The site on this target poses a mixed problem. A small oily surface, made of leucine, isoleucine, methionine and valine side chains, sits among many glutamates and aspartates. A binder has to cover the oily part with nonpolar surface and also answer the negative charges around it, because a carboxylate buried without a partner is costly. The target is an SMI1/KNR4 family protein from Methanobacterium, and the binder is a 94-residue helical minibinder. Every structure and every binding call here is predicted by computation; none has been measured.

Target sequence: MKESYPDQFMVSYENKKKSYLFNLKWEDTHLVLKELSDDQPDMQENITPTASEWLDFWHRMDEIGIWDWYGEYIMTCSDACMEGDEWEIHILYGDVRIESYGANSYPSTFREFVKSLEELTGVVIEFIQED

Starting binder sequence: GFRPRTPEQVDALAREVARRRGIDEATVRDFLRVAKAFVEIADGRRQRHGPEAARRRIERRTDYQALRLAFRHGVPLEDARALFRELMAFYMDN

Co-folded model of the target and the binder:
């Protein structure tokens, strides 16, 4: 029987200009969502996706090709780009793994990944707002 | 399910709700944006996984969104909860 839960799962996002930190981490039996900002108490929520929701998430990770993302996405161009954010992903699920981080730069399927996180958690996630 | 709305409908509701509740229109529009996204997520999860969450679990997710918006905009929590639920209903099928 294929396990539905990850061995490791951590997603973090920080925007220093907005003084915003997001962390989503698998803690044995559930996801712990933490959001911090300057003007509010630390917000925390435990989220327990169903086995079906986890399996759908893994299927989507295969579709977006997350396992082939580069280890780093760093903006190093002379043209101004969106600034002030950093992100990091650590996932181990059975025999597949990704460790990836970036600053002001993103894989082409990053938005699909964030949408997949929203589907998994049932929470609106507001990392990148290009439009 | 999710019921899309035209920009004109959104504009009209934002003005009406802002006046009725005494809340800044920009604040109401941010609540609307989040309510739309939340209803879209909830509808997608229902379509793909069926009715899986207990009613209490769905309310906890709703309350999380309202609390976050309350702190972001300095709106009392109970007012934010009421506002968010009204705006969710705007995007939901009857």
């Amino acid at each position: 029987m294929k396990e539905s839960y990850p061995d490791q799962f951590m997603v973090s996002y920080e925007n220093k200009k907005k003084s915003y930190l997001f962390n989503l981490k698998w803690e044995d039996t559930h996801l712990v969502l933490k959001e911090l900002s300057d003007d509010q108490p630390d917000m925390q929520e435990n989220i327990t996706p169903t086995a079906s929701e986890w399996l759908d998430f893994w299927h989507r990770m295969d579709e977006i090709g997350i396992w082939d993302w580069y280890g780093e996405y760093i903006m190093t161009c002379s043209d101004a780009c969106m600034e002030g954010d950093e992100w990091e992903i650590h996932i181990l699920y059975g025999d597949v793994r990704i460790e990836s981080y970036g600053a002001n730069s993103y894989p082409s399927t990053f938005r699909e990944f964030v949408k997949s996180l929203e589907e998994l958690t049932g929470v609106v996630i507001e990392f990148i707002q290009e439009d | 399910g999710f019921r899309p709305r035209t920009p004109e409908q959104v504009d009209a509701l934002a003005r009406e709700v802002a006046r009725r509740r005494g809340i800044d229109e920009a604040t109401v529009r941010d609540f609307l944006r989040v309510a739309k996204a939340f209803v879209e997520i909830a509808d997608g999860r229902r379509q793909r996984h069926g009715p899986e969450a207990a009613r209490r679990r769905i309310e906890r997710r709703t309350d999380y969104q309202a609390l976050r918006l309350a702190f972001r905009h300095g709106v009392p929590l109970e007012d934010a909860r009421a506002l968010f639920r009204e705006l969710m209903a705007f995007y939901m099928d009857n």

The starting binder makes its contacts through helices 2 and 3. On helix 2, V34, A37, F38 and I41 lie against the target's V124, while R33 pairs with the target's E126 and R45 with its E53. On helix 3, Y64 reaches the target's L33, M43, E45 and V123 and hydrogen-bonds to its E35. Nearby, R68 forms salt bridges with the target's E35 and E126, R61 pairs with its E45, and F71 covers its Q40 and P41. This design is the first parent, and each round below is judged against the parent of the moment.

The first round is R45K/Q65H/A82P, and our model estimates that it boosts binding. On helix 2, K45 keeps the salt bridge to the target's E53 but gives up R45's hydrogen bond to the backbone of E119. On helix 3, Q65 touches only the target's V124, whereas H65 touches V123 and V124 and hydrogen-bonds to the backbone of V124. Position 82, on helix 4, has no steady target contact before or after. The added contacts of H65 may contribute, but the three mutations are not separated. All three carry forward into the new parent.

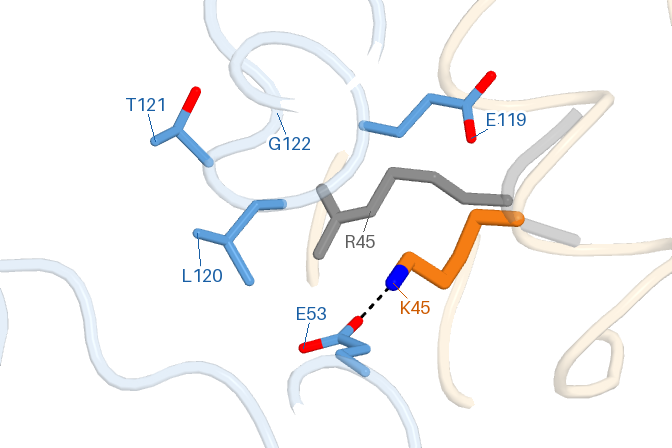
Close-up of R45K, with the old side chain in gray, the new one in orange and the target's E53, E119, L120, T121 and G122 in blue. Dashes in these pictures mark polar contacts in a single prediction; the text follows the consensus of the predictions, so the two can differ.

Introduce F38Q/R61M and what you get is no predicted shift in binding. F38, on helix 2, only grazes the target's G122 and V124 in this parent, and Q38 does the same. On helix 3, R61 loses its salt bridge with the target's E45 and its hydrogen bond to the backbone of T121, while M61 lies against E45, G122 and V123. The nonpolar contact of M61 possibly offsets the lost charge pair. The parent stays.

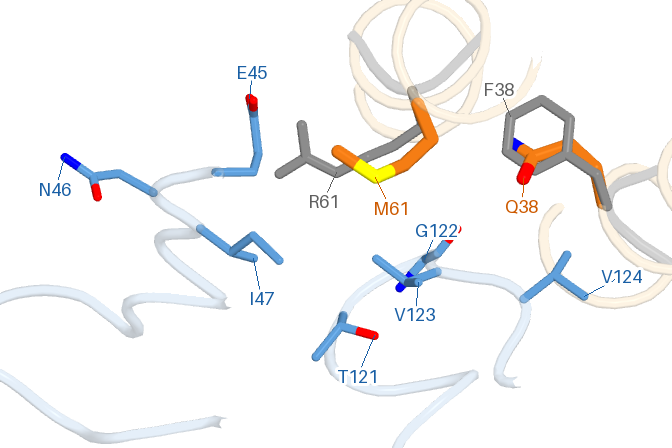
Close-up of F38Q and R61M, with the target's E45, N46, I47, T121, G122, V123 and V124 drawn.

What happens to predicted binding with H49K/R68L is that it stays put. On helix 2, K49 keeps H49's hydrogen bond to the target's S52 and adds a salt bridge with D56. On helix 3, R68 gives up its salt bridges with the target's E35 and E126 and its hydrogen bond to the backbone of V124, and L68 rests on M43 instead. The new charge pair at 49 may help balance those lost at 68, though the pair of mutations cannot show it. Neither is kept.

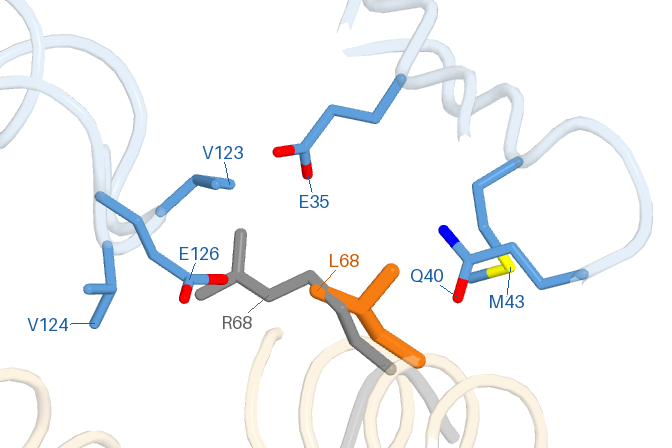
Close-up of R68L, with the target's E35, Q40, M43, V123, V124 and E126 drawn.

Relative to the parent, A37V makes the predicted interaction with the target weaker. Both the old alanine and the new valine, on helix 2, contact the target's V124, and no other contact changes. The likeliest reading is one of size, with the bulkier side chain fitting less well where the helix meets V124. The parent keeps A37.

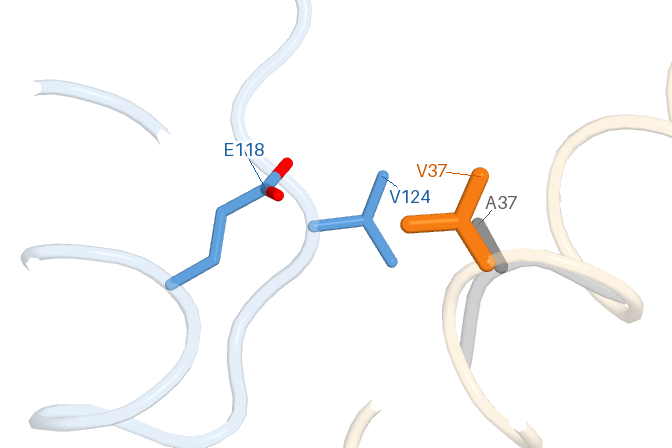
Close-up of A37V, with the target's E118 and V124 drawn.

I41W/H49W/F71Q likely makes the binder, relative to the parent, a far looser one by prediction. On helix 2, I41 leaves the target's E118 and V124, and W41 lies on E119 and G122 with a hydrogen bond to the backbone of E119. W49 still touches S52 and E53 but loses H49's hydrogen bond to S52. On helix 3, Q71 keeps P41 and M43 but not Q40. R48 also loses its salt bridge with the target's E119. Swapping isoleucine for a much larger side chain may disturb the fit, but no single mutation can be blamed. All three are dropped.

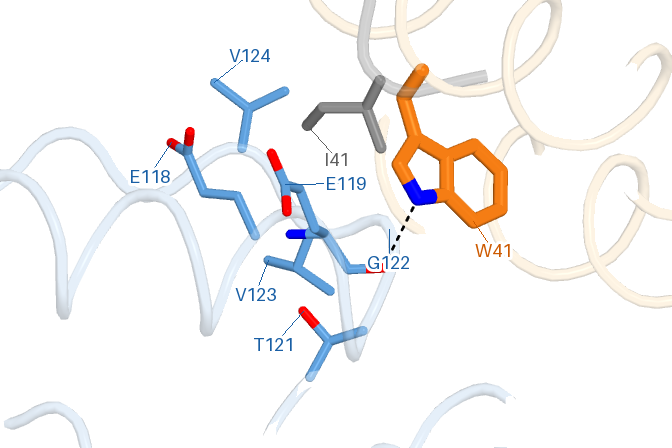
Close-up of I41W, with the target's E118, E119, T121, G122, V123 and V124 drawn.

H65F is evaluated for its effect on binding to the target, and the predicted call is strongly unfavorable. In the parent, H65 touches the target's V123 and V124 and hydrogen-bonds to the backbone of V124. With phenylalanine in its place, the model no longer settles on a reliable placement, so there are no new contacts to read. Phenylalanine cannot make that hydrogen bond, which may be part of the cost. H65 stays.

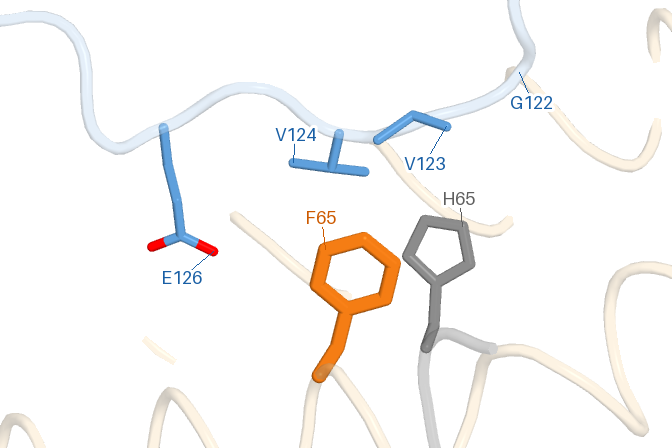
Close-up of H65F, with the target's G122, V123, V124 and E126 drawn.

Our model estimates that F2M/L77R boosts binding. Position 2 lies in a loop and position 77 on helix 4, and neither has a steady target contact before or after. The only interface changes are losses, as R57 and R61 each give up a hydrogen bond to the backbone of the target's T121. The contacts therefore do not explain the gain, nor do they show which mutation matters. Both are carried into the new parent.

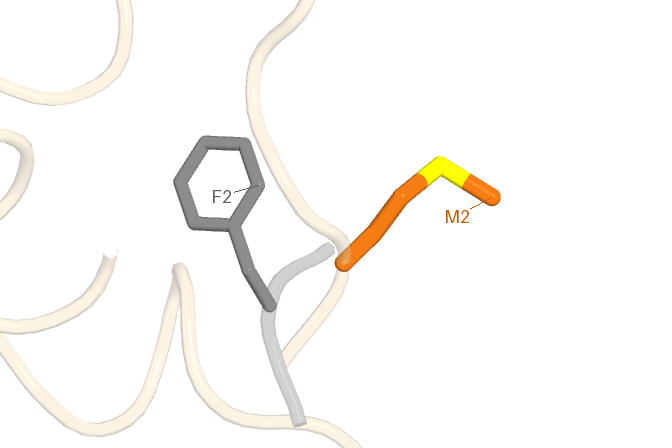
Close-up of F2M, the old binder laid onto the new pose, with no target residue near enough to be drawn.

Introduce F38Y and what you get is a large predicted decline in binding. F38 only skims the target's G122 and V124, while Y38 makes firmer contact with V124. Elsewhere, H49 loses its contact with the target's S52 and Y64 its contact with L33. The added hydroxyl may be poorly accommodated beside the nonpolar V124, but the contacts alone do not account for so large a drop. F38 remains.

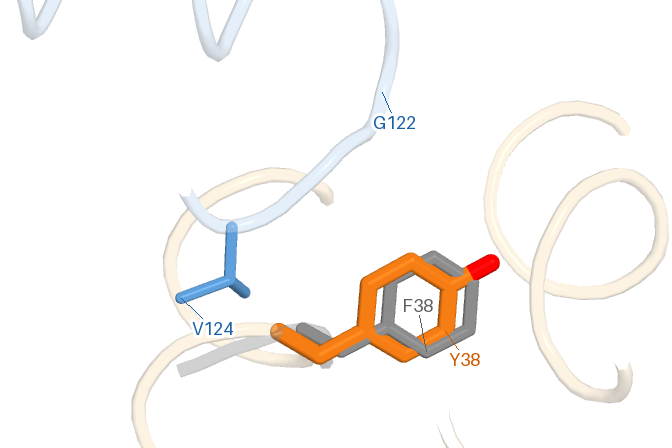
Close-up of F38Y, with the target's G122 and V124 drawn.

What happens to predicted binding with F38L/R68K/F71K is that it goes down sharply. On helix 2, L38 makes fuller contact with the target's V124 than F38 does. On helix 3, K68 keeps both salt bridges, to E35 and E126, but loses R68's hydrogen bond to the backbone of V124. K71 retains only P41 of the three residues F71 covers, Q40, P41 and M43. The loss of aromatic surface at 71 may weigh here, though the round does not isolate it. The parent is unchanged.

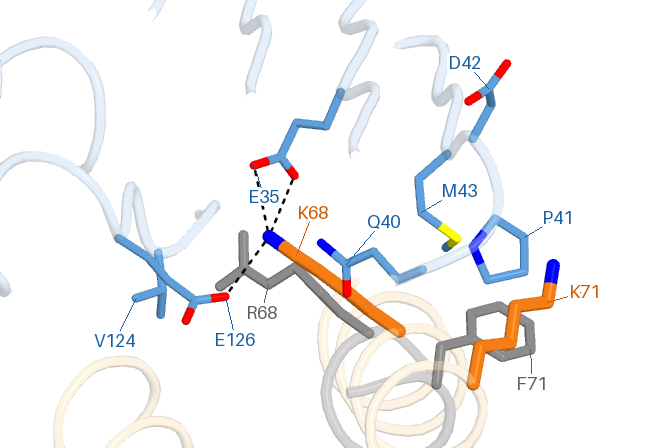
Close-up of R68K and F71K, with the target's E35, Q40, P41, D42, M43, V124 and E126 drawn.

Relative to the parent, F38M/R72K makes the predicted interaction with the target far weaker. M38 still only grazes V124. At the end of the helix 3 interface, R72 holds a salt bridge with the target's E126, and K72 has no steady contact at all, although it carries the same charge. Losing that ion pair is a plausible cost, but M38 could share the blame. Neither mutation is kept.

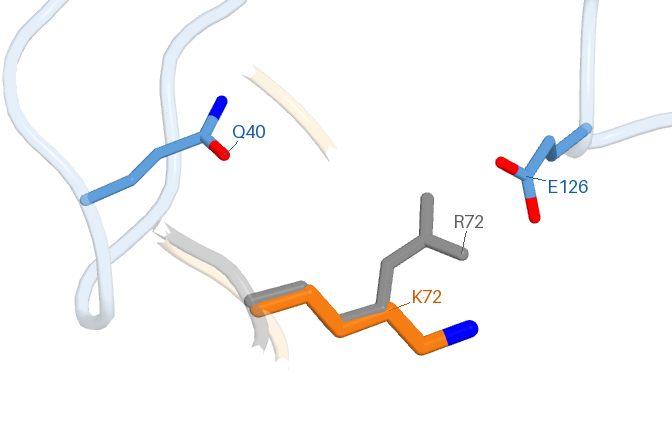
Close-up of R72K, with the target's Q40 and E126 drawn.

R68H likely makes the binder, relative to the parent, a far looser one by prediction. R68 bridges the target's E35 and E126 and hydrogen-bonds to the backbone of V124; H68 merely rests against E35. Y64 also loses its contact with M43. The missing charge pairs are a reasonable suspect, yet R68L gave them up too, alongside H49K, without a predicted loss. R68 stays.

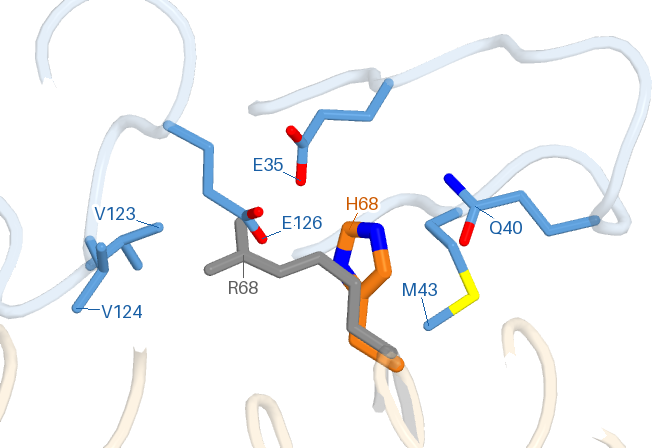
Close-up of R68H, with the target's E35, Q40, M43, V123, V124 and E126 drawn.

R57Y/Y64L/F71R is evaluated for its effect on binding to the target, and the predicted call is strongly unfavorable. All three positions are on helix 3. In the parent, R57 pairs with the target's E53, Y64 spans L33, M43, E45 and V123 with a hydrogen bond to E35, and F71 covers Q40, P41 and M43. None of the replacements is placed reliably. Removing two aromatic side chains from the interface may be costly, but the three effects cannot be separated. The parent stands.

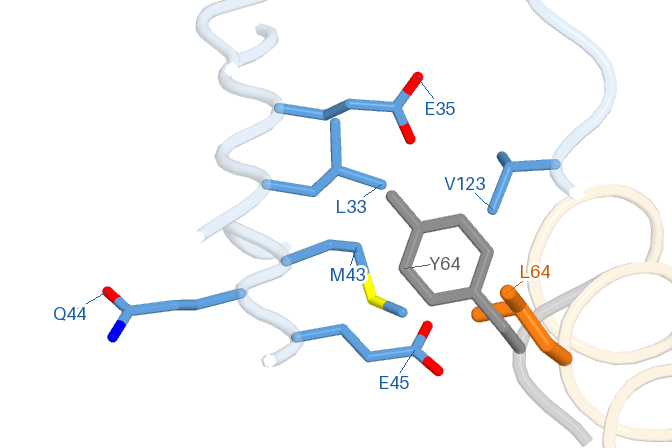
Close-up of Y64L, with the target's L33, E35, M43, Q44, E45 and V123 drawn.

Our model estimates that N94Q does not change binding. Position 94 is the last residue of the chain, in a loop, and neither asparagine nor glutamine has a steady contact with the target. The change lengthens a polar side chain away from the interface, which probably explains the flat result. N94 is retained.

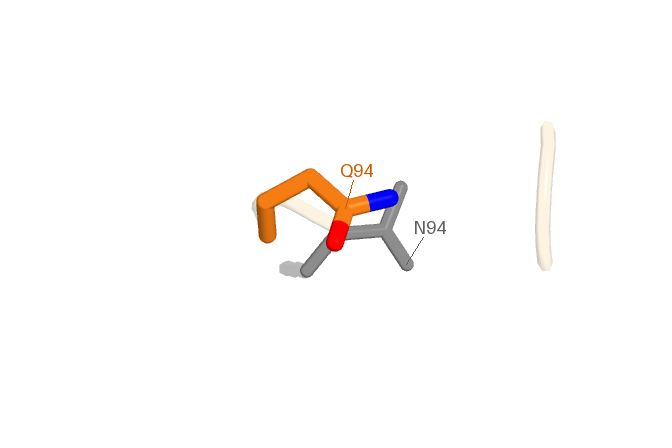
Close-up of N94Q, with no target residue near enough to be drawn.

Introduce R33L/K45R/R68V and what you get is a large predicted decline in binding. On helix 2, R33 loses its salt bridge with the target's E126, and L33 gains nothing steady. R45 keeps the pairing with E53 and adds hydrogen bonds to the backbone of E119 and L120. On helix 3, V68 touches M43 but drops the salt bridges to E35 and E126. Two positive charges vanish opposite acidic residues, which may outweigh the gains at 45, though the round cannot divide the effect. Nothing is carried forward.

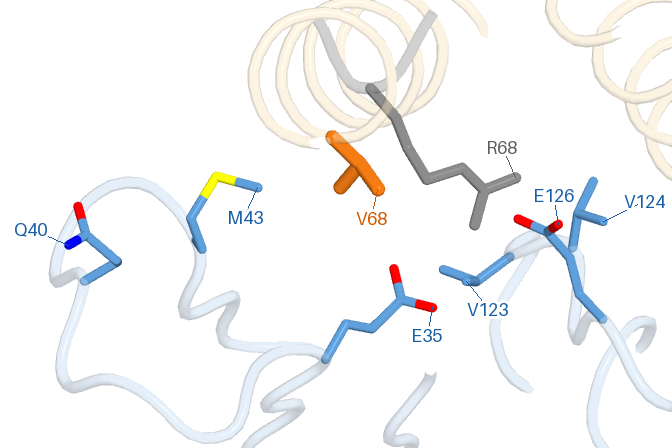
Close-up of R68V, with the target's E35, Q40, M43, V123, V124 and E126 drawn.

What happens to predicted binding with R68N is that it goes down, and by a wide margin. N68 hydrogen-bonds to the target's E35 and touches M43, but the salt bridges to E35 and E126 and the hydrogen bond to the backbone of V124 are gone. A neutral side chain probably answers these two glutamates less well than arginine does. The parent keeps R68.

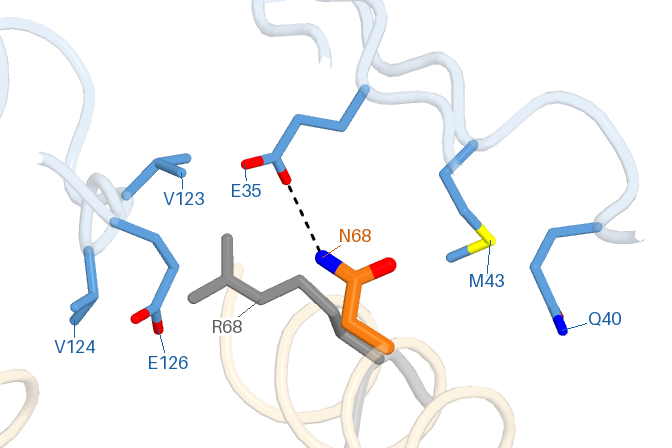
Close-up of R68N, with the target's E35, Q40, M43, V123, V124 and E126 drawn.

Relative to the parent, Y64F makes the predicted interaction with the target weaker. F64 preserves the contacts with the target's L33, M43, E45 and V123, and what disappears is the hydrogen bond to E35. Because the two side chains differ only by a hydroxyl, the loss of that bond is the likely cause. Y64 stays.

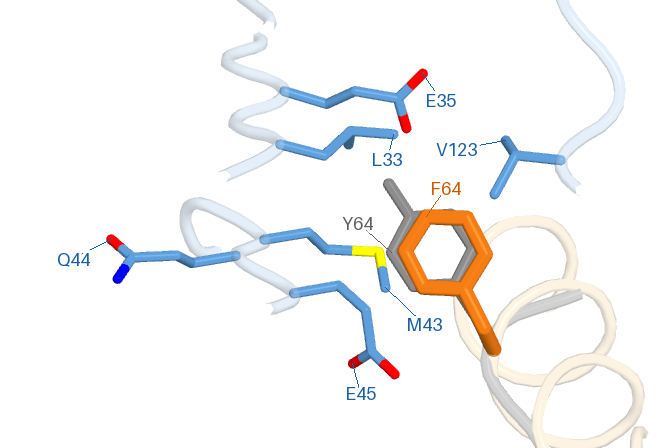
Close-up of Y64F, with the target's L33, E35, M43, Q44, E45 and V123 drawn.

R57H/H65K likely makes the binder, relative to the parent, a far looser one by prediction. R57 pairs with the target's E53, hydrogen-bonds to the backbone of E119 and touches G122, while H65 sits on V123 and V124. Neither H57 nor K65 is placed reliably. A charged lysine may suit the two valines poorly, but the double change leaves the source open. Both mutations are dropped.

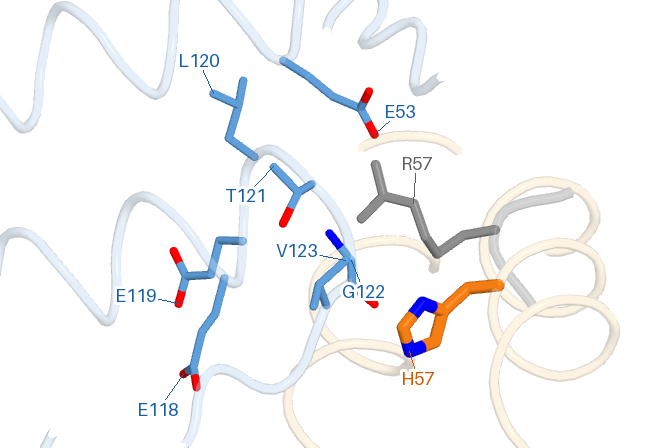
Close-up of R57H, with the target's E53, E118, E119, L120, T121, G122 and V123 drawn.

R57V is evaluated for its effect on binding to the target, and the predicted call is favorable. V57 gives up the salt bridge with the target's E53 and the hydrogen bond to the backbone of E119, keeping only the contact with G122. Meanwhile K45 takes up a hydrogen bond to the backbone of E119, and V34 and I41 gain contacts with V124 and G122 respectively. The lost charge may be affordable because K45 still pairs with E53. V57 joins the new parent.

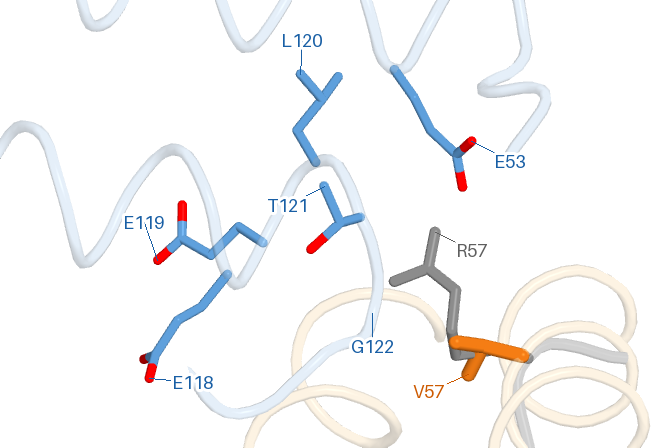
Close-up of R57V, with the target's E53, E118, E119, L120, T121 and G122 drawn.

Our model estimates that R61A does not change binding. R61 pairs with the target's E45, hydrogen-bonds to the backbone of N46 and touches I47 and G122; A61 only brushes G122. Its neighbor R60 then forms a salt bridge with E45, contacts I47 and hydrogen-bonds to the backbone of T121. That substitution of one arginine for another probably explains the level result. The parent keeps R61.

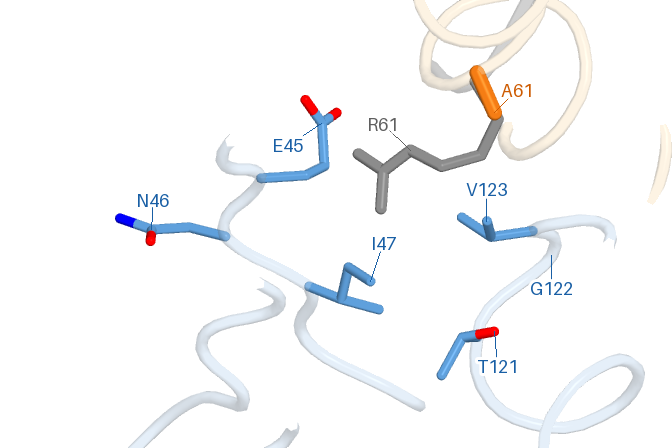
Close-up of R61A, with the target's E45, N46, I47, T121, G122 and V123 drawn.

The overall best is therefore the parent that gained R57V. It carries F2M, R45K, R57V, Q65H, L77R and A82P, and it is predicted to bind far better than the starting design.

Final binder sequence: GMRPRTPEQVDALAREVARRRGIDEATVRDFLRVAKAFVEIADGKRQRHGPEAARRVIERRTDYHALRLAFRHGVPREDARPLFRELMAFYMDN

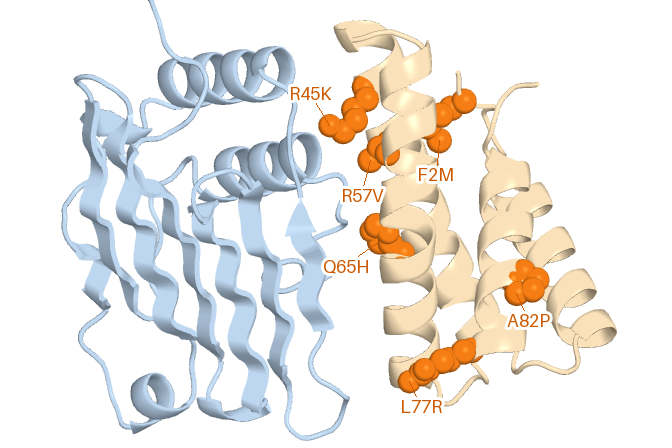
The whole final complex, with the target in pale blue, the binder in pale orange and the side chains that differ from the start shown as orange spheres.

Taken together, the predictions favor a binder that sets two helices against this site and matches oil to oil and positive charge to acid. On helix 2, the target's V124 wants small or medium nonpolar side chains: V34, I41 and an alanine at 37, where even valine is predicted to cost binding. F38 is best left alone, since tyrosine there is strongly disfavored, although glutamine alongside R61M is tolerated and the contacts do not say why. A lysine at 45 serves the target's E53.

On helix 3, Y64 needs both its ring and its hydroxyl, the latter for the target's E35. H65 suits V123 and V124; phenylalanine is strongly disfavored there, and lysine fares badly in company with R57H. At 57, a compact nonpolar valine is favored over arginine, while tyrosine and histidine appear only in failing combinations. Arginine is the safest choice at 68, facing E35 and E126, since histidine and asparagine each bring large predicted losses; the neutral result for leucine, paired with H49K, keeps this from being absolute. Arginines at 33 and 72 answer E126, and F71 covers Q40, P41 and M43, but replacements at these three were tried only in combination, so their individual worth is less certain. Position 61 is forgiving as long as something nearby, such as R60, can serve E45.

What to avoid, on these predictions, is added bulk against V124, loss of the tyrosine hydroxyl near E35, and casual removal of positive charge facing E35 and E126. The gain from F2M/L77R is a reminder that changes away from the interface can also matter, for reasons the contacts do not reveal.